Designing a nanobody against NirD

A tryptophan on a strand, with a bulky ring that offers both a greasy face and a hydrogen-bond donor, marks this site on NirD, the small subunit of nitrite reductase from Gordonia. Arginines, tyrosines and serine-bearing loops fill out the surface.

Target: MTVAARSTANEPADATTHPEAVPGQWVRACALADLAVGRGAGVLGPDFEQAALFRIPAVETDREAVVGRTRIYAIGNIDPFARAAVLSRGVTGDRAGEPTVASPLGKQVFSLRSGICLDDESMSVPSYAVRVVDDIVEVYFQRR

Starting nanobody: EVQLVESGGGLVQAGGSLRLSCVASGITDSDYYLAWYRQPPGNERDWVATIINGNITYADSVKGRFTVSRDNAKNTLYLQMNSLEPEDTATYYCWDIEDEIWGQGTLVTVSS

Numbering runs sequentially along each chain, without an antibody scheme. All structures and effects here are computed, not measured, by comparing predicted interfaces. Each mutant is judged against the reference, the best design so far. Target residues are labelled as such, and all others are the nanobody's.

Problem. What do Tyr33→Ile in CDR1 and Trp95→Val in CDR3 do together?

Solution. Predicted affinity falls sharply. The rings lay against target Ala129 and Val22, respectively, and the mutant cannot be placed reliably. Smaller side chains may leave gaps, though either change could be responsible.

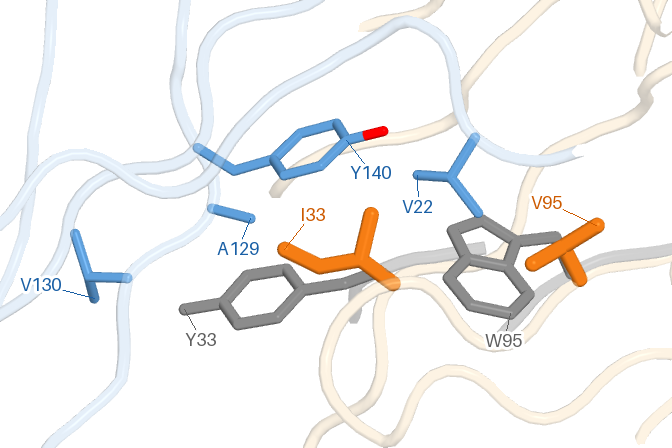
Tyr33→Ile and Trp95→Val on the earlier pose near target Val22 and Ala129, with old side chains gray, new ones orange and target residues blue. In every panel, a dashed line is a polar contact in that particular model; the text counts only contacts that most of the models share.

Problem. How about Tyr33→Gly with Ile97→Pro in CDR3?

Solution. The predicted effect is strongly negative, again without a trustworthy pose. Glycine removes the ring touching target Ala129, while proline constrains the backbone where isoleucine met target Trp26 and Tyr140. Both plausibly hurt.

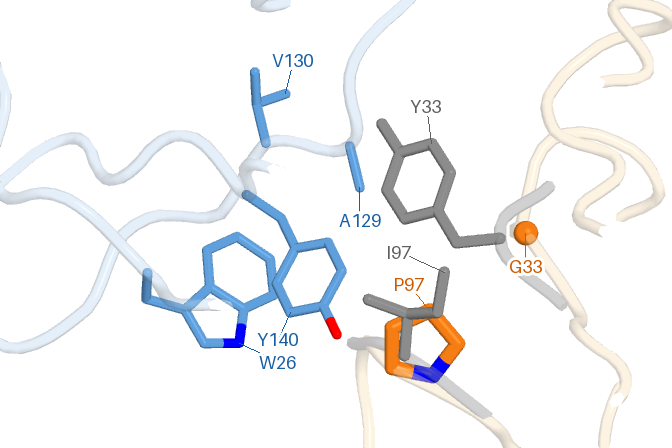
Tyr33→Gly and Ile97→Pro on the earlier pose, near target Trp26, Ala129 and Tyr140.

Problem. What follows from Asp29→Tyr in CDR1 and Asn53→Tyr in CDR2?

Solution. Predicted affinity holds about level. Tyr53 keeps asparagine's contact with target Arg113, touches target Tyr73 and hydrogen-bonds to target Arg71, while position 29 loses its faint touch on target Glu64. The added contacts bring no net gain, and the reference stays.

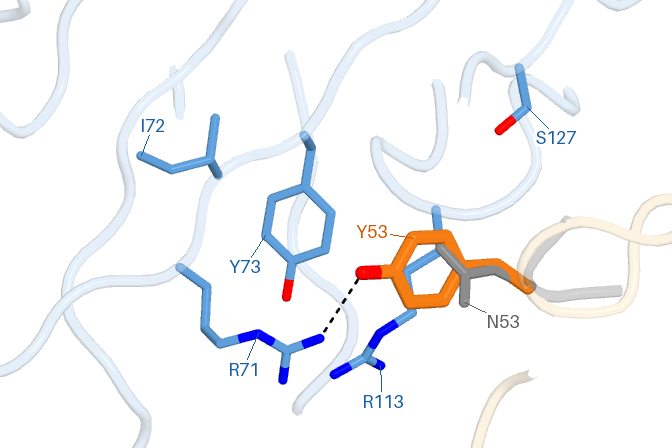
Asn53→Tyr beside target Arg71, Tyr73 and Arg113.

Problem. And Asn53→Asp alone?

Solution. It is predicted to diminish binding greatly. Aspartate still touches target Arg113 and gains a salt bridge to target Arg71, but the nanobody moves, separating framework Tyr37 and Trp102 from target Gln142 and His18. Those losses may outweigh the charge pair.

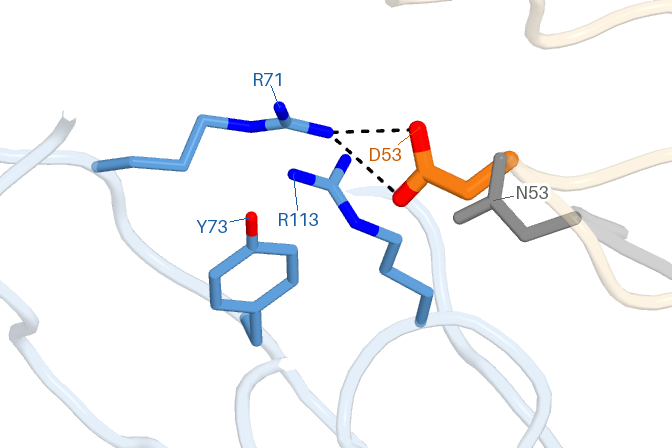
Asn53→Asp beside target Arg71 and Arg113.

Problem. What happens with Asn53→Ser and Ile97→Val?

Solution. Predicted affinity falls steeply, and no dependable pose emerges. Shortening these side chains may loosen their contacts with target Arg113 and with target Trp26 and Tyr140, respectively.

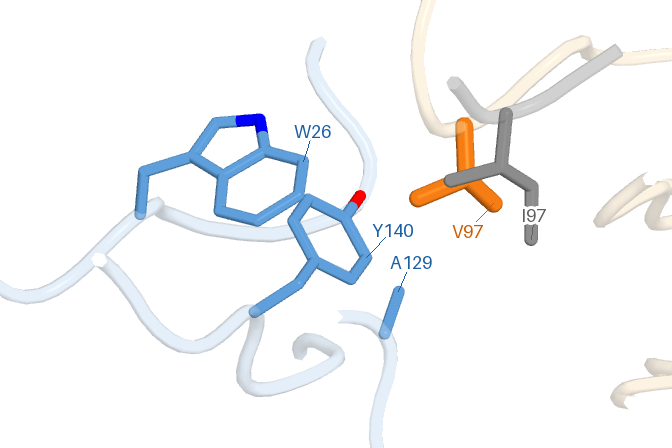
Ile97→Val near target Trp26 and Tyr140.

Problem. How does Asp29→Ser fare with Asn55→Gln in CDR2?

Solution. Predicted affinity rises, making this the reference. Asn55 hydrogen-bonded to the backbone of target Ser114, and the longer glutamine also reaches that of target Val125 and Ser127. Ser29, like aspartate, only grazes the target, so glutamine is the likelier contributor, though it is not tested alone.

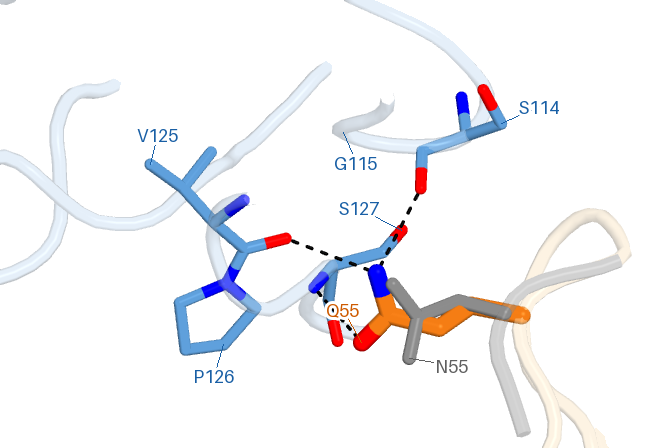
Asn55→Gln beside target Ser114, Val125, Pro126 and Ser127.

Problem. What about Ser29→Asp with Tyr33→Arg?

Solution. The predicted effect is roughly neutral, so neither is kept. Asp29 settles against target Arg63, which serine merely brushed. Arg33 preserves the contact with target Ala129, suggesting that a long side chain can stand in for the ring.

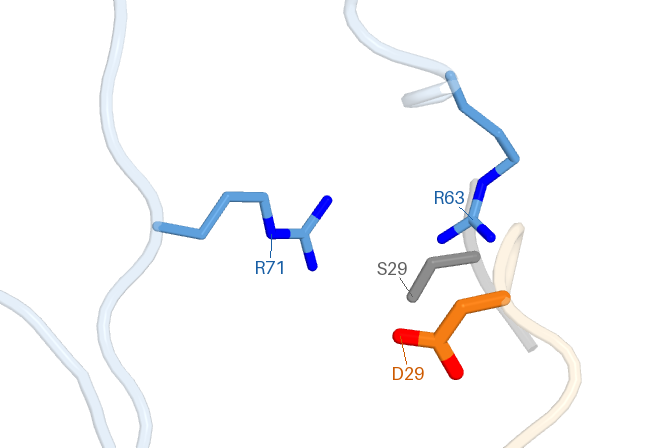
Ser29→Asp near target Arg63 and Arg71, with the old binder laid onto the new pose.

Problem. What do Ser29→Leu and Thr57→Pro in CDR2 bring?

Solution. Predicted affinity falls heavily. Neither new residue touches the target steadily, so direct contacts explain little. Proline may distort CDR2, since Gln55 loses its hold on target Ser127.

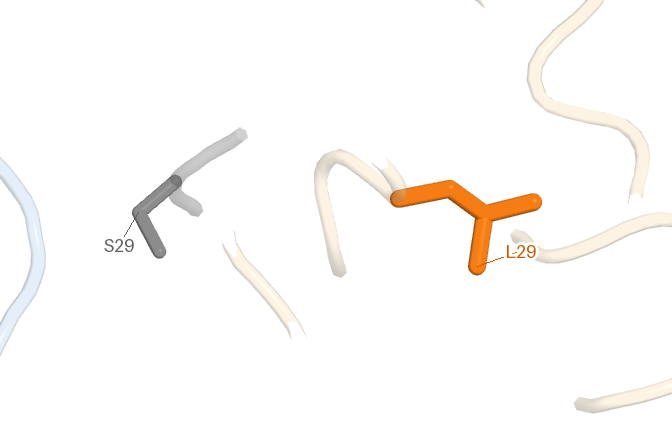
Ser29→Leu, with the old binder laid onto the new pose.

Problem. How do Trp95→His and Glu98→Tyr in CDR3 compare with the reference?

Solution. Predicted affinity hardly moves, and the reference stands. Histidine gives up tryptophan's contact with target Pro23. Tyr98 retains the hydrogen bond from its own backbone to target Arg131, and a new bond from Tyr33 to the backbone of target Val130 may offset losses.

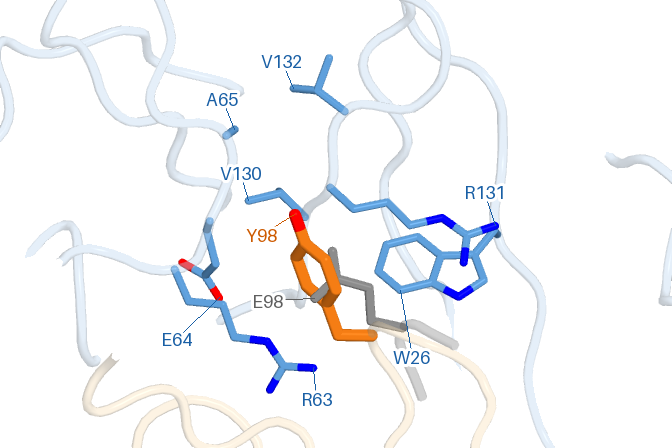
Glu98→Tyr near target Trp26, Val130 and Arg131.

Problem. What does Thr50→Pro do in CDR2?

Solution. The predicted effect is large and negative. Proline still touches target Gln142 but lacks the hydroxyl for threonine's hydrogen bond. Trp47 also leaves that glutamine, and Gln55 loses its bonds to target Ser114 and Val125, so the disturbance appears to spread.

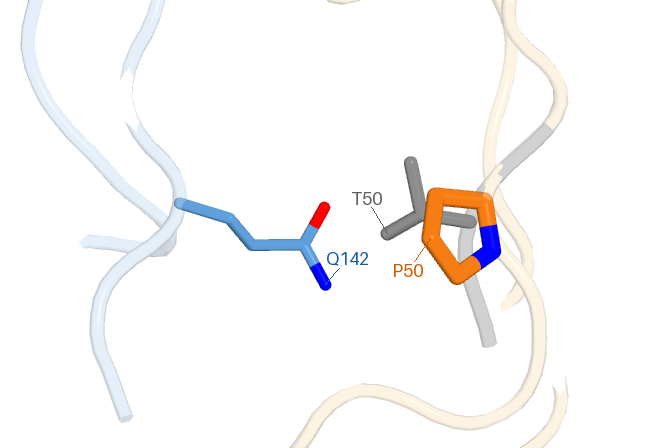
Thr50→Pro beside target Gln142.

Problem. What about Glu100→His in CDR3?

Solution. This is predicted to diminish binding severely, leaving the pose uncertain. Glutamate rested on target Trp26 and formed a salt bridge with target Arg131. Histidine lacks the negative charge, which probably matters here.

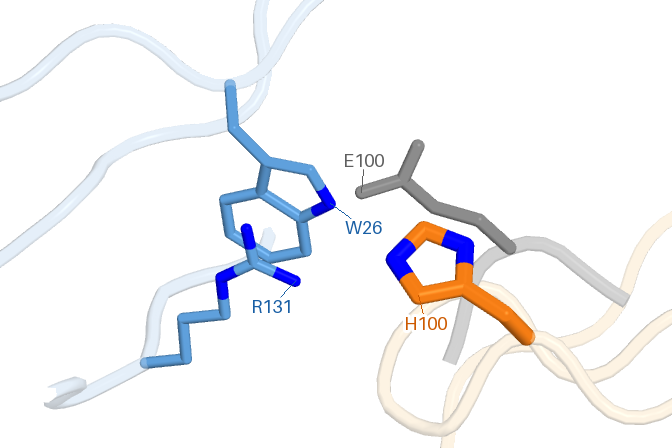
Glu100→His near target Trp26 and Arg131.

Problem. What comes of Ile52→Thr in CDR2 with Glu98→Lys?

Solution. Predicted affinity falls a long way. Isoleucine covered target Ser127 through Ala129, whereas threonine only skims the serine. Lys98 trades target Arg131 for target Trp26 and brings a positive charge near target Arg71. Lost packing and repulsion could both contribute.

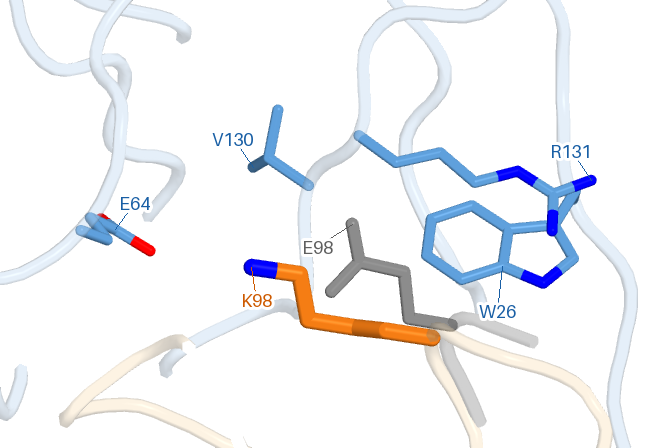
Glu98→Lys near target Trp26 and Arg131.

Problem. And Glu98→Gln alone?

Solution. The predicted effect is positive, and this becomes the reference. The backbone bond to target Arg131 survives, and the amide, a donor where the carboxylate only accepts, adds a hydrogen bond to the backbone of target Val130. That may explain the gain, along with a shift bringing Asp31 onto target Tyr73.

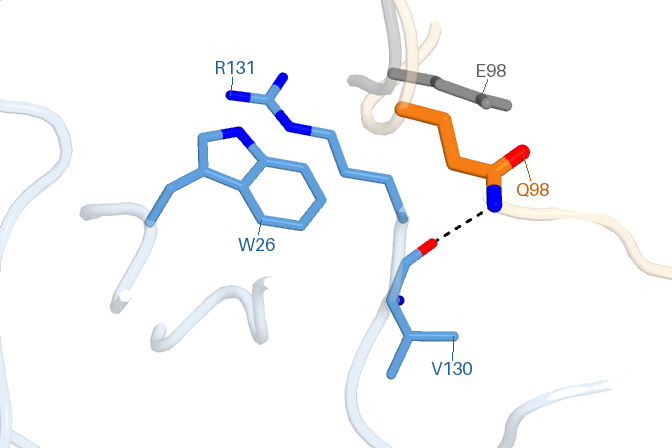
Glu98→Gln beside target Val130 and Arg131.

Problem. How do Gln98→Tyr and Glu100→Asp fare?

Solution. Predicted affinity falls markedly. Tyr98 touches target Arg131 but loses glutamine's hydrogen bonds. Asp100 keeps the charge yet loses both the salt bridge to that arginine and a hydrogen bond to target Trp26, apparently for lack of reach.

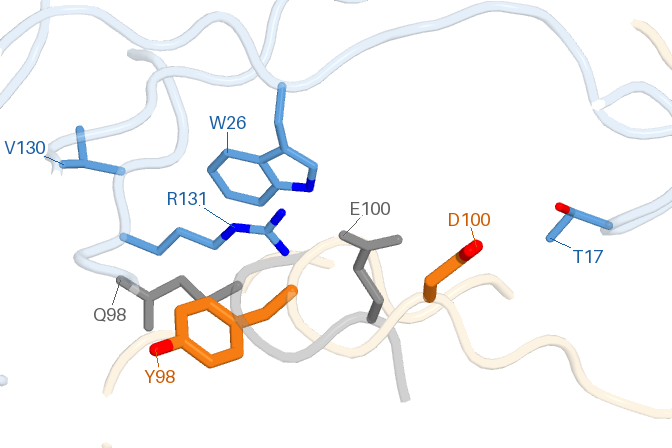
Gln98→Tyr and Glu100→Asp near target Trp26 and Arg131.

Problem. What if Glu100→Asp comes with Thr28→Ala in CDR1?

Solution. The pair is predicted to diminish binding greatly. Thr28 only brushed target Arg63, and alanine has no lasting contact. Asp100 again misses target Trp26 and Arg131, making it the likelier cause in both mutants.

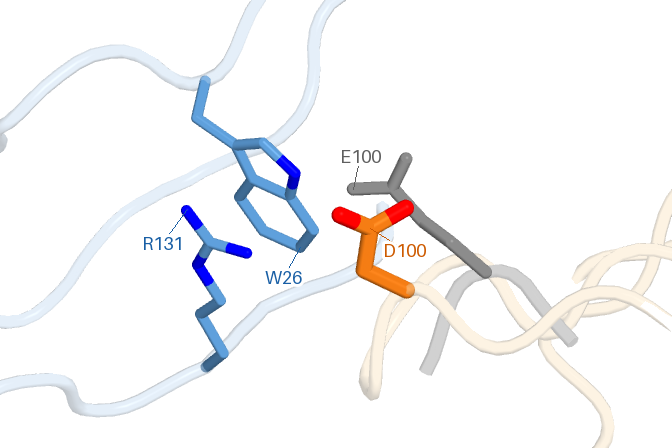
Glu100→Asp near target Trp26 and Arg131.

Problem. What do Asp31→Val in CDR1 and Gly54→Glu in CDR2 do?

Solution. They are predicted to boost binding, giving a new reference. Valine gives up aspartate's hydrogen bond to target Tyr73 and salt bridge to target Arg113. Where glycine hardly touched, Glu54 lies against target Arg113 and Ser114 and bonds backbone to backbone with the arginine, despite the like charge of target Glu64 nearby. Tyr32 and Asn53 also gain contacts with target Glu64 and Arg71, so the benefit may come from the overall reseating.

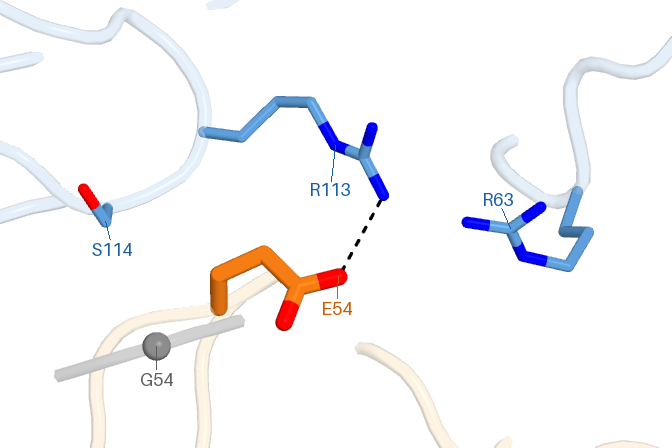
Gly54→Glu beside target Arg63, Arg113 and Ser114.

Problem. What does Ile52→Tyr do?

Solution. Predicted affinity falls drastically, with no reliable placement. Isoleucine fitted against target Ser127 and Tyr128, where a ring may be too bulky.

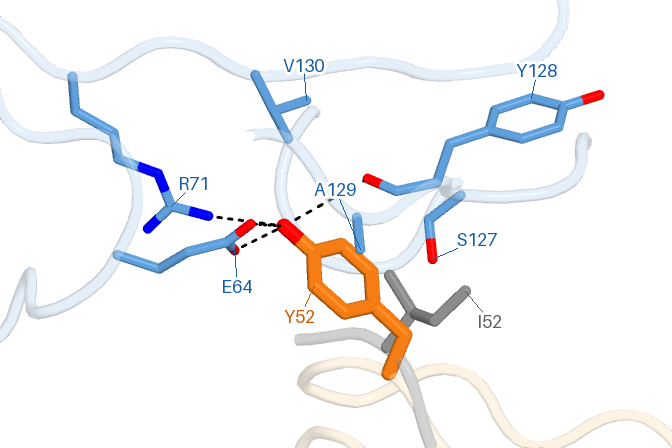
Ile52→Tyr near target Ser127, Tyr128 and Ala129.

The best design carries Asp29→Ser, Asp31→Val, Gly54→Glu, Asn55→Gln and Glu98→Gln. Its interface is modelled confidently, and its predicted affinity is far above the start's.

Final nanobody: EVQLVESGGGLVQAGGSLRLSCVASGITSSVYYLAWYRQPPGNERDWVATIINEQITYADSVKGRFTVSRDNAKNTLYLQMNSLEPEDTATYYCWDIQDEIWGQGTLVTVSS

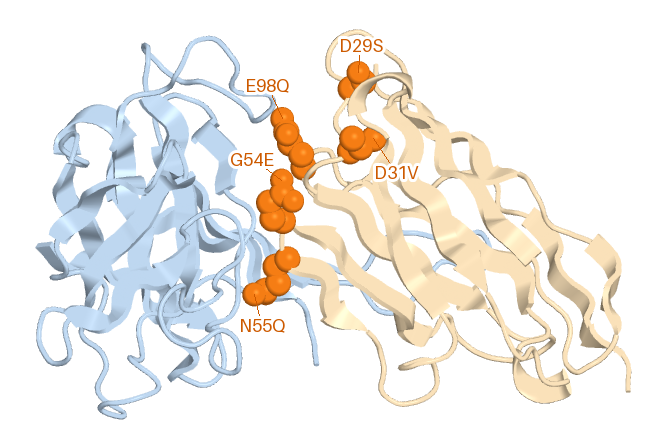
The final complex, with the target pale blue, the nanobody pale orange and changed side chains as orange spheres.

What, then, does this target want? The predictions favor neutral amides that reach its backbone: Gln55 at target Ser114, Val125 and Ser127, and Gln98 near target Val130 and Arg131. They favor a full-length glutamate at 100, by target Trp26 and Arg131, although its salt bridge is absent from the final model, and Thr50's hydroxyl at target Gln142. Isoleucine suits position 52, against target Ser127 and Tyr128, and appears to suit 97, against target Trp26 and Tyr140. Glu54, introduced with Val31, fits against target Arg113.

Tyr33, Asn53 and Trp95 also carry the interface, but admit some sizeable replacements in paired changes. The predictions disfavor Asp53, Pro50, Tyr52 and histidine or aspartate at 100. With less certainty, because the changes come in pairs, they also argue against shrinking the packing side chains, lysine at 98 and proline at 57 or 97.